Tuning a minibinder against an Actinomycetota HTH-type transcriptional regulator

The starting design was a helical, 93-residue minibinder set against a helix-turn-helix transcriptional regulator. All structures and binding effects here are model predictions, so experiments might show something different.

Target: MPATPPVSAEATPSLVYVVGRVNQGVRRELRKALAPWGLSVPELTALSVLRARPGLSNAQLSRRSLMTPQSMNDVVAELERRGLVERTVDPSHARILRTRLTHAGEELLAQVDPVVGALQDEMLADVPPEHREIVLDGLISCMRTLRAR

Starting design: PEWIKMIKNLSAEQLRSFIRVLEEALKNGLSLEELESKLMEVGERFAGDHEDDIDLLIDLIYDAARNGDPEFYQEILSALKEIAKEKEAEESQ

Folding the sequences together gives this model.
């Protein structure tokens, strides 16, 4: 009996490919989970970024959300219409608007947080607990590297 | 003005990249979408190198174009050219 042929690098999926597949799955499941709030995935992303960094301009928010300025403009306009964010003129740059969460935006994220947390727990269910932090830290490092490029 | 100080923080190469985009937009009559795409290319090229100032400059240019303010657009372009020339003169000494 011939020995099992060696596994080539092509038989093991690349990390780049796997990240794409995971992202696609996460976006699909988030869309389903967010439906009760009528919240799109891009809208959740913008709210989450603004919670971490209030007072961003449209281009700053766009960069951190990996969206075009025009797409972010549309997202912010809808969030503002719903009262979840507010925009104010930058005191140093009269033509720049800076976006912040409202109290309603904070409350909505607080309602969504457990749902997102449950999805995260489900996604990691077959990952040994001792590996979970390593996975997160590794992906964060990749994110930082790619943003700096 | 405060946005002029922001432009002064950028390198001559960064300023020239914006000048090229703004002049191309005027010469070729770029749509807002085409202008946005080219501004994002500049932002990606210089990611991590005065990124906050670059993003704010993108905001100003996009605002001028989106709201149809050709006077402000030209004001930005003129400032970019003036400051880039000053920086190139300093680099040549």
């Amino acid at each position: 009996m011939p020995a099992t042929p060696p596994v080539s690098a092509e038989a093991t999926p690349s990390l780049v490919y796997v990240v794409g597949r995971v992202n696609q799955g996460v976006r699909r499941e988030l869309r389903k989970a967010l439906a009760p709030w009528g919240l799109s995935v891009p809208e959740l992303t913008a709210l989450s970024v603004l919670r971490a960094r209030p007072g961003l301009s449209n281009a700053q928010l766009s960069r951190r959300s990996l969206m075009t300025p025009q797409s972010m403009n549309d997202v912010v306009a809808e969030l503002e219409r719903r009262g979840l964010v507010e925009r104010t003129v930058d005191p140093s740059h009269a033509r720049i608007l800076r976006t912040r969460l409202t109290h309603a935006g904070e409350e909505l994220l607080a309602q969504v947080d457990p749902v997102v947390g449950a999805l995260q727990d489900e996604m990691l269910a077959d990952v040994p607990p001792e590996h979970r932090e390593i996975v997160l830290d590794g992906l964060i490092s990749c994110m930082r590297t790619l943003r700096a490029r | 003005p405060e946005w002029i100080k922001m432009i002064k923080n950028l390198s001559a190469e960064q300023l020239r990249s914006f000048i090229r985009v703004l002049e191309e937009a005027l010469k070729n009559g770029l749509s807002l979408e085409e202008l946005e795409s080219k501004l994002m290319e500049v932002g990606e090229r210089f990611a991590g190198d005065h990124e906050d100032d670059i993003d704010l400059l993108i905001d100003l240019i996009y605002d001028a174009a989106r709201n149809g303010d050709p006077e402000f657009y030209q004001e930005i372009l003129s400032a970019l050219k003036e400051i880039a020339k000053e920086k190139e003169a300093e680099e040549s000494q």

The binder's helix 4 lay across the site. Its Glu51 and Asp55 formed salt bridges with the target's Arg63, and Glu51 also reached Arg147. Asp59 hydrogen bonded to the target's Ser57 and Ala59, while Leu56 and Leu60 rested against Ile96 in a target loop. Nearby, the binder's Asp63, Asp69 and Phe72 gathered around the target's Arg95, and helix 3 met the target around Pro69. Every change below was made in the binder, starting from the running best.

Mutant 1 changed glutamate 2 to threonine, aspartate 52 to histidine and leucine 56 to histidine. Glu2, near the N-terminus, had leaned on the target's Ser92, while on helix 4 Asp52 had grazed Gln60 and Leu56 had contacted Ile96. The predicted effect was negative, and the binder could not be placed reliably. A polar histidine may be a poor partner for isoleucine, but any of the three changes could have been responsible.

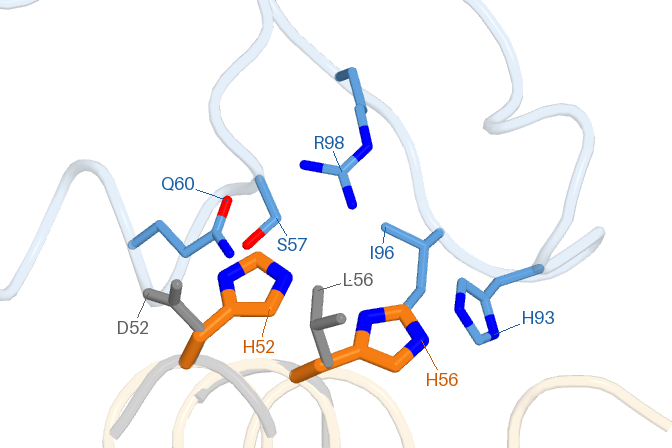
Leucine 56 to histidine and aspartate 52 to histidine, overlaid on the earlier pose near target Gln60 and Ile96, with old side chains gray, new ones orange and target residues blue. Here and below, any dashes link polar atoms that lie close in one sampled model; the text follows the consensus of the predictions, so the two can differ.

Mutant 2 changed aspartate 55 to glutamate. Asp55 had sat against the target's Ala59, Gln60 and Arg63, forming a salt bridge with the arginine. This mutant scored below the running best and had no dependable pose. Since the charge was preserved, the extra methylene probably fitted badly in this close-set spot.

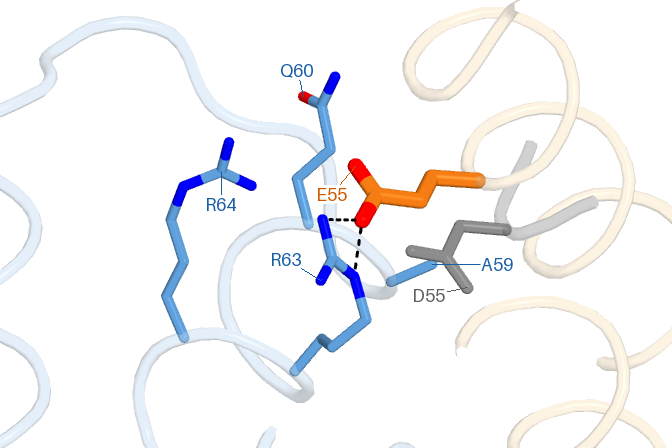
Aspartate 55 to glutamate, with target Ala59, Gln60, Arg63 and Arg64.

Mutant 3 combined proline 1 to serine, glutamate 36 to glutamine and aspartate 63 to alanine. Pro1 had made no lasting contact. Glu36, on helix 3, had touched the target's Pro69 and Gln70 and hydrogen bonded to the latter's backbone, and Asp63 had paired with Arg95. The predicted effect was roughly neutral, so the starting design stayed. Ser1 remained free, Gln36 kept only Pro69, and Ala63 touched Arg95 without a salt bridge. A new bridge between the binder's Asp52 and the target's Arg53 may have offset the losses.

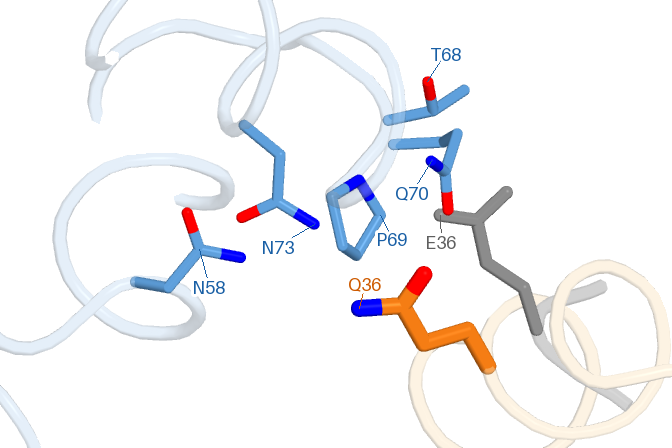
Glutamate 36 to glutamine, with target Pro69, Gln70 and their neighbors.

Mutant 4 changed leucine 60 to alanine, at a helix 4 position that had rested on the target's Ile96. The change was predicted to diminish binding, and the pose became uncertain. A methyl group probably could not cover the isoleucine as leucine had.

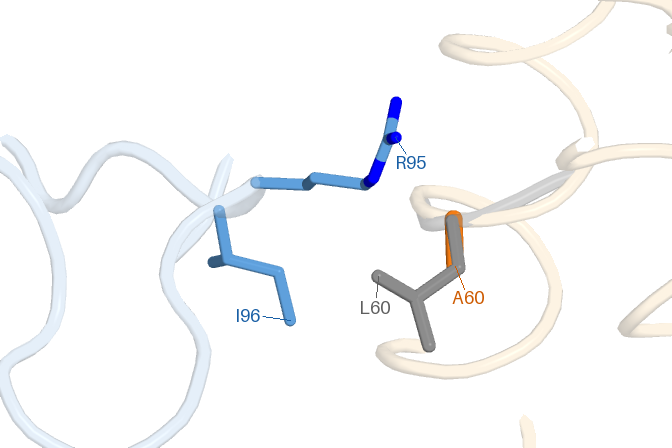
Leucine 60 to alanine, overlaid on the earlier pose beside target Arg95 and Ile96.

Mutant 5 changed aspartate 63 to leucine, replacing a salt bridge partner of the target's Arg95. It scored below the running best, with no trustworthy placement. Alanine had been tolerated here alongside other changes, so lost charge may not be the whole explanation. Leucine's greasy bulk may also have suited the arginine's surroundings poorly.

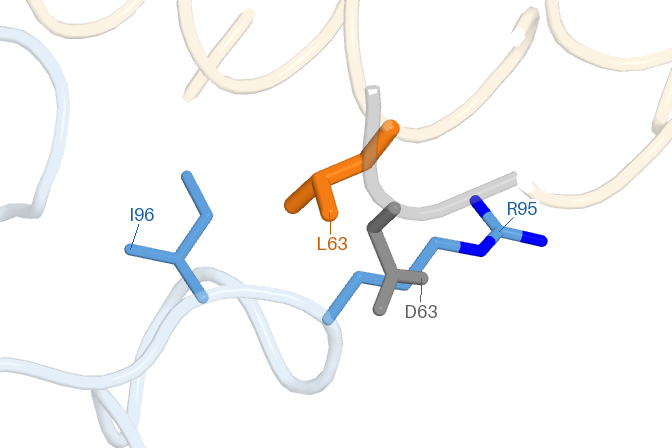
Aspartate 63 to leucine, with target Arg95 and Ile96.

Mutant 6 changed tryptophan 3 to threonine, leucine 56 to valine and aspartate 59 to arginine. Trp3, on helix 1, had brushed the target's His93, and Leu56 had met Ile96. Asp59 had hydrogen bonded to Ser57 and the Ala59 backbone while touching Ile96. Together the changes had a negative predicted effect, leaving the arrangement unresolved. Arginine cannot replace a carboxylate as a hydrogen bond acceptor, which makes it a plausible culprit, though it was not tested alone.

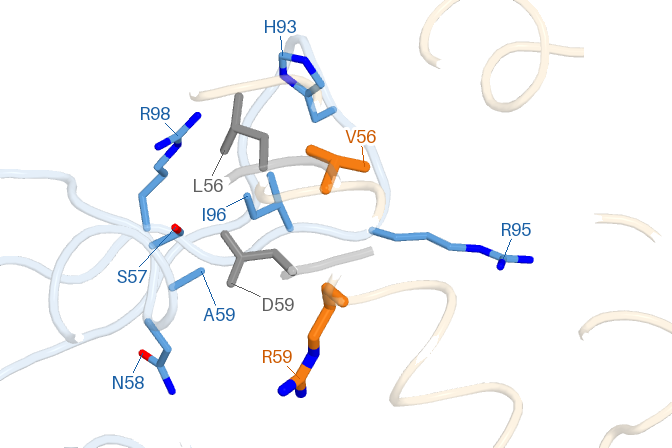
Aspartate 59 to arginine and leucine 56 to valine, with target Ser57, Ala59, Ile96 and nearby residues.

Mutant 7 changed glutamate 44 to aspartate on helix 3, where Glu44 had held no steady contact with the target. This was predicted to boost binding, and the mutant became the running best. Asp44 formed a salt bridge with the target's Arg63, joining the binder's Glu51 and Asp55. The shorter, less flexible side chain probably held its charge in a more useful place.

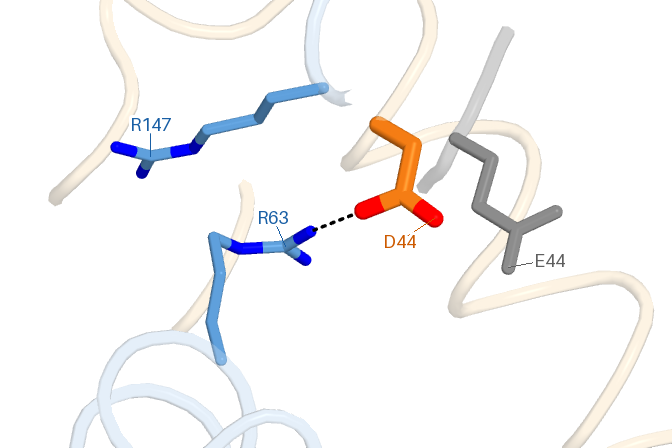
Glutamate 44 to aspartate, with target Arg63 and Arg147.

Mutant 8 changed aspartate 59 to glutamate, lengthening the residue that had hydrogen bonded to the target's Ser57 and Ala59. It scored far below the running best, and no reliable pose emerged. The target's Ala59 lies near the start of a helix, where exposed backbone NH groups welcome a precisely placed acceptor. Glutamate likely overshot that position.

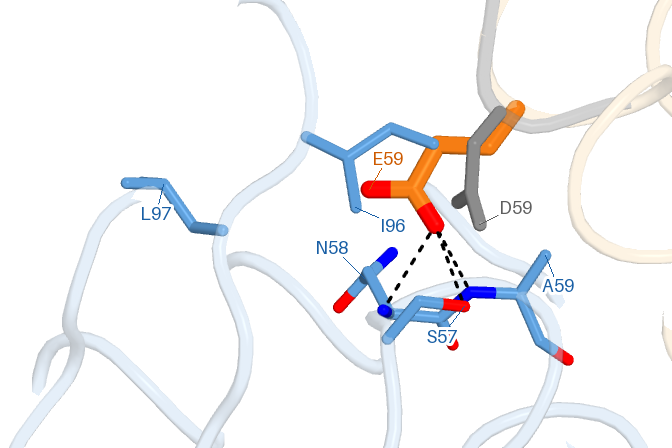
Aspartate 59 to glutamate, with target Ser57, Asn58, Ala59 and Ile96.

Mutant 9 changed aspartate 55 to leucine. The aspartate had contacted the target's Ala59 and Gln60 and paired with Arg63. The predicted effect was negative. Leu55 still touched all three residues but could not form the salt bridge, suggesting that filling the space was not enough.

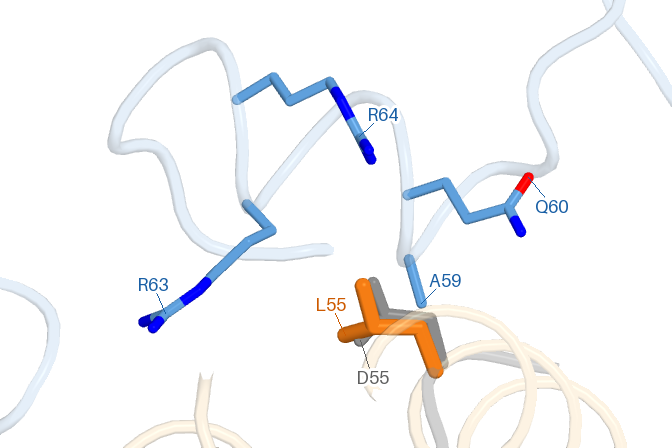
Aspartate 55 to leucine, with target Ala59, Gln60, Arg63 and Arg64.

Mutant 10 changed aspartate 55 to threonine, at the same site facing the target's Ala59, Gln60 and Arg63. Binding was predicted to diminish sharply, and the binder's placement was unclear. Threonine lacks the charge, and its beta branch is less comfortable in a helix. With glutamate and leucine also scoring lower, the position seemed to need both aspartate's charge and its shape.

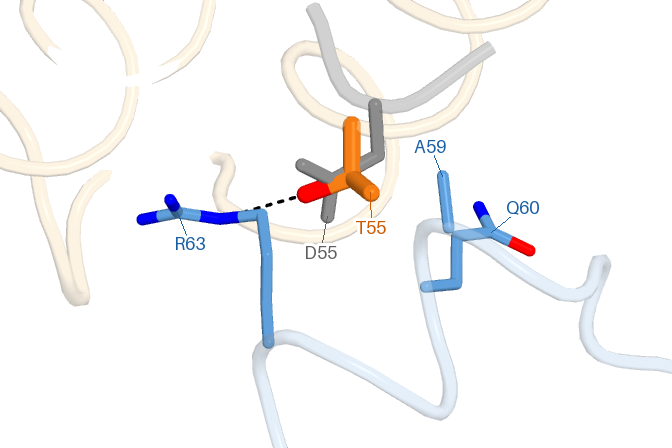
Aspartate 55 to threonine, with target Ala59, Gln60 and Arg63.

Mutant 11 brought together glutamate 36 to glutamine, arginine 66 to lysine and phenylalanine 72 to tyrosine. Glu36 had engaged the target's Pro69 and Gln70, Arg66 on helix 4 had skimmed Asn73, and Phe72 on helix 5 had lain against Arg95. The mutant scored above the running best, and all three changes were carried forward. Gln36 retained only Pro69, Lys66 had no stable contact, and Tyr72 stayed against Arg95. These contacts did not explain the gain, and no single change could be credited.

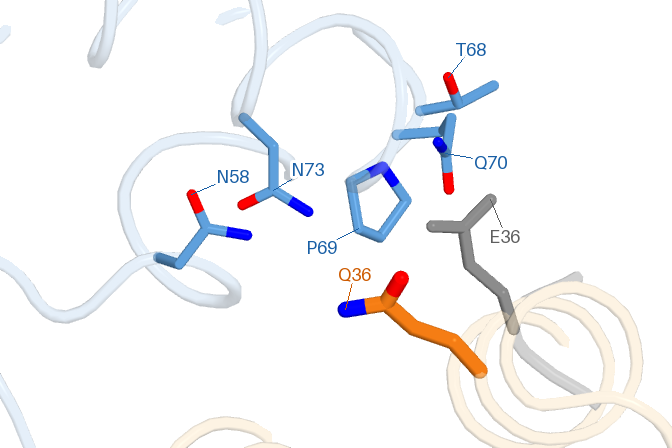
Glutamate 36 to glutamine, shown with target Thr68, Pro69, Gln70 and Asn73.

Mutant 12 changed aspartate 59 to threonine. Asp59 had still been hydrogen bonding to the target's Ser57 and the Ala59 backbone. The predicted effect was strongly negative, with no convincing pose. A single neutral hydroxyl probably could not do the work of two carboxylate oxygens.

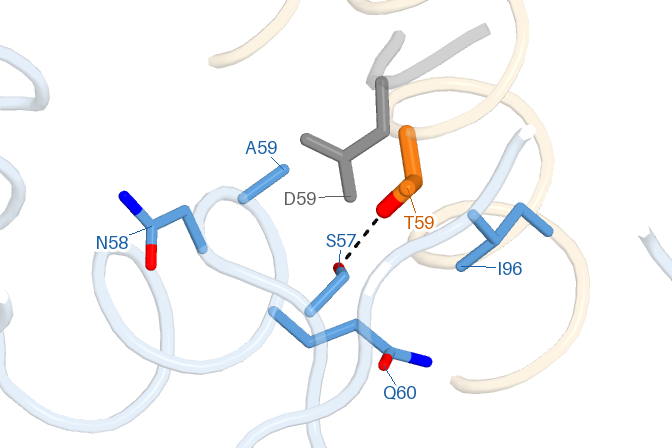
Aspartate 59 to threonine, with target Ser57, Ala59 and surrounding residues.

Mutant 13 changed glutamate 51 to aspartate on helix 4, where Glu51 had bridged to the target's Arg63 and Arg147. It scored below the running best. Asp51 made no persistent target contact, apparently being too short to reach either arginine. The same swap that had helped at position 44 was costly here.

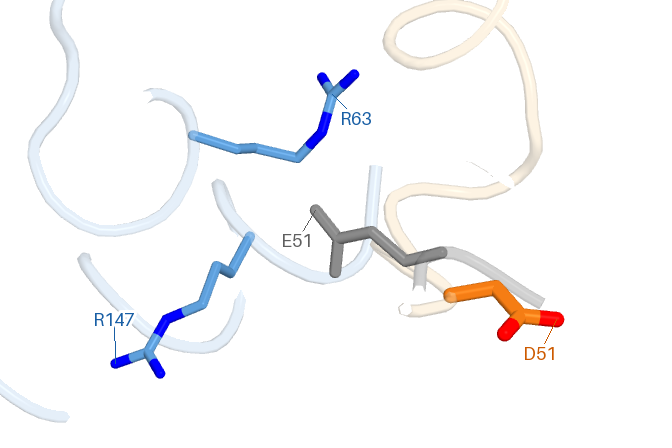
Glutamate 51 to aspartate, with target Arg63 and Arg147.

Mutant 14 changed aspartate 59 to glutamate in the updated running best, where the aspartate remained bonded to the target's Ser57 and Ala59. Again the change was predicted to diminish binding greatly, and the pose was in doubt. The repeat supported the idea that this site needed a carboxylate at aspartate's exact reach.

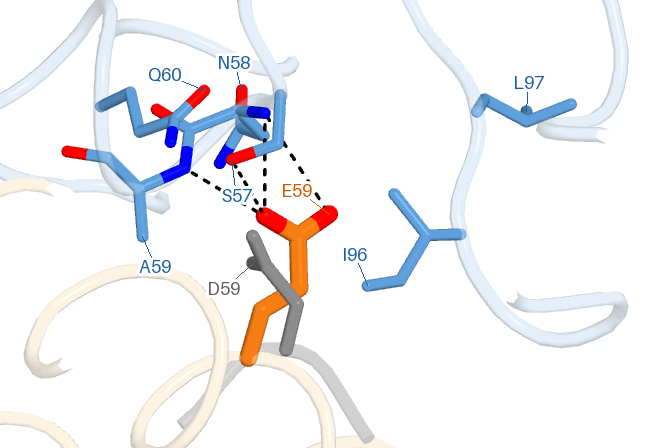
Aspartate 59 to glutamate, with target Ser57, Ala59, Gln60 and Ile96.

Mutant 15 changed tyrosine 62 to serine on helix 4. Tyr62 had only lightly touched the target's Asn73. The predicted effect was positive, and the serine was kept. Ser62 made no steady contact, so no new interaction accounted for the result. Removing a bulky ring may have let the neighboring residues settle better.

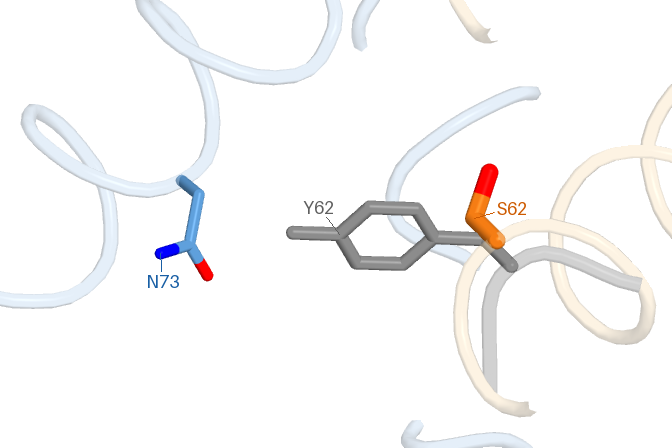
Tyrosine 62 to serine, with target Asn73.

Mutant 16 changed lysine 5 to glutamate and methionine 6 to leucine on helix 1, plus asparagine 28 to tyrosine on helix 2. Only Met6 had reached the target, brushing His93. The set was predicted to boost binding and became the running best. Leu6 still brushed His93, and Glu5 and Tyr28 had no lasting contacts. The binder's Glu2, however, traded its contact with Ser92 for a hydrogen bond to the target's Ala94 backbone. That shift may have helped, though which change caused it was unclear.

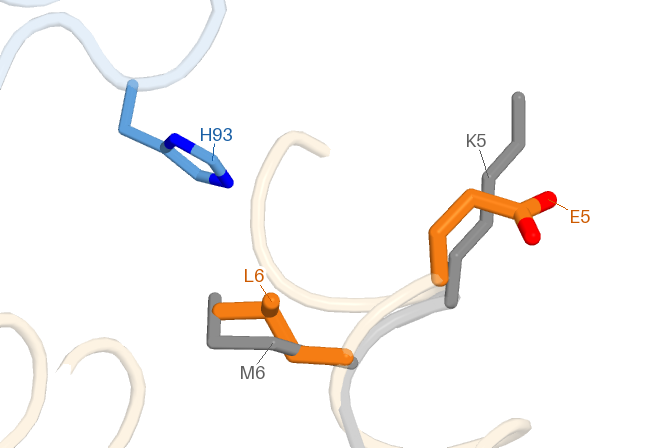
Methionine 6 to leucine and lysine 5 to glutamate, with target His93.

Mutant 16 was the best design overall, carrying the changes from mutants 7, 11 and 15 along with its own. It scored far above the start, and its predicted interface was confident.

Final design: PEWIELIKNLSAEQLRSFIRVLEEALKYGLSLEELQSKLMEVGDRFAGDHEDDIDLLIDLISDAAKNGDPEYYQEILSALKEIAKEKEAEESQ

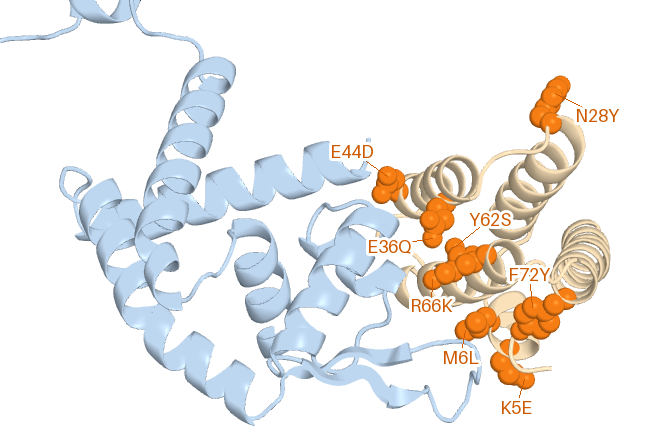
The final complex, with the target pale blue, the binder pale orange and side chains that differ from the start as orange spheres.

For this target, the predictions favored acids of the right length on helices 3 and 4. Binder position 59 called for aspartate, to hydrogen bond with the target's Ser57 and Ala59 backbone. The target's Arg63 was best served by aspartates at 44 and 55 and a glutamate at 51, long enough to reach Arg147 too. The final model also paired the binder's Asp52 with the target's Arg64.

Beside that network, the predictions favored leucine at 60 against the target's Ile96, and probably at 56, which was only changed in combinations. The best design surrounded the target's Arg95 with Asp63, Asp69 and an aromatic ring at 72, and preferred serine to tyrosine at 62. The changes they disfavored were replacing aspartate 55 or 59, even with glutamate, shortening Glu51, trimming Leu60 to alanine and putting leucine at 63.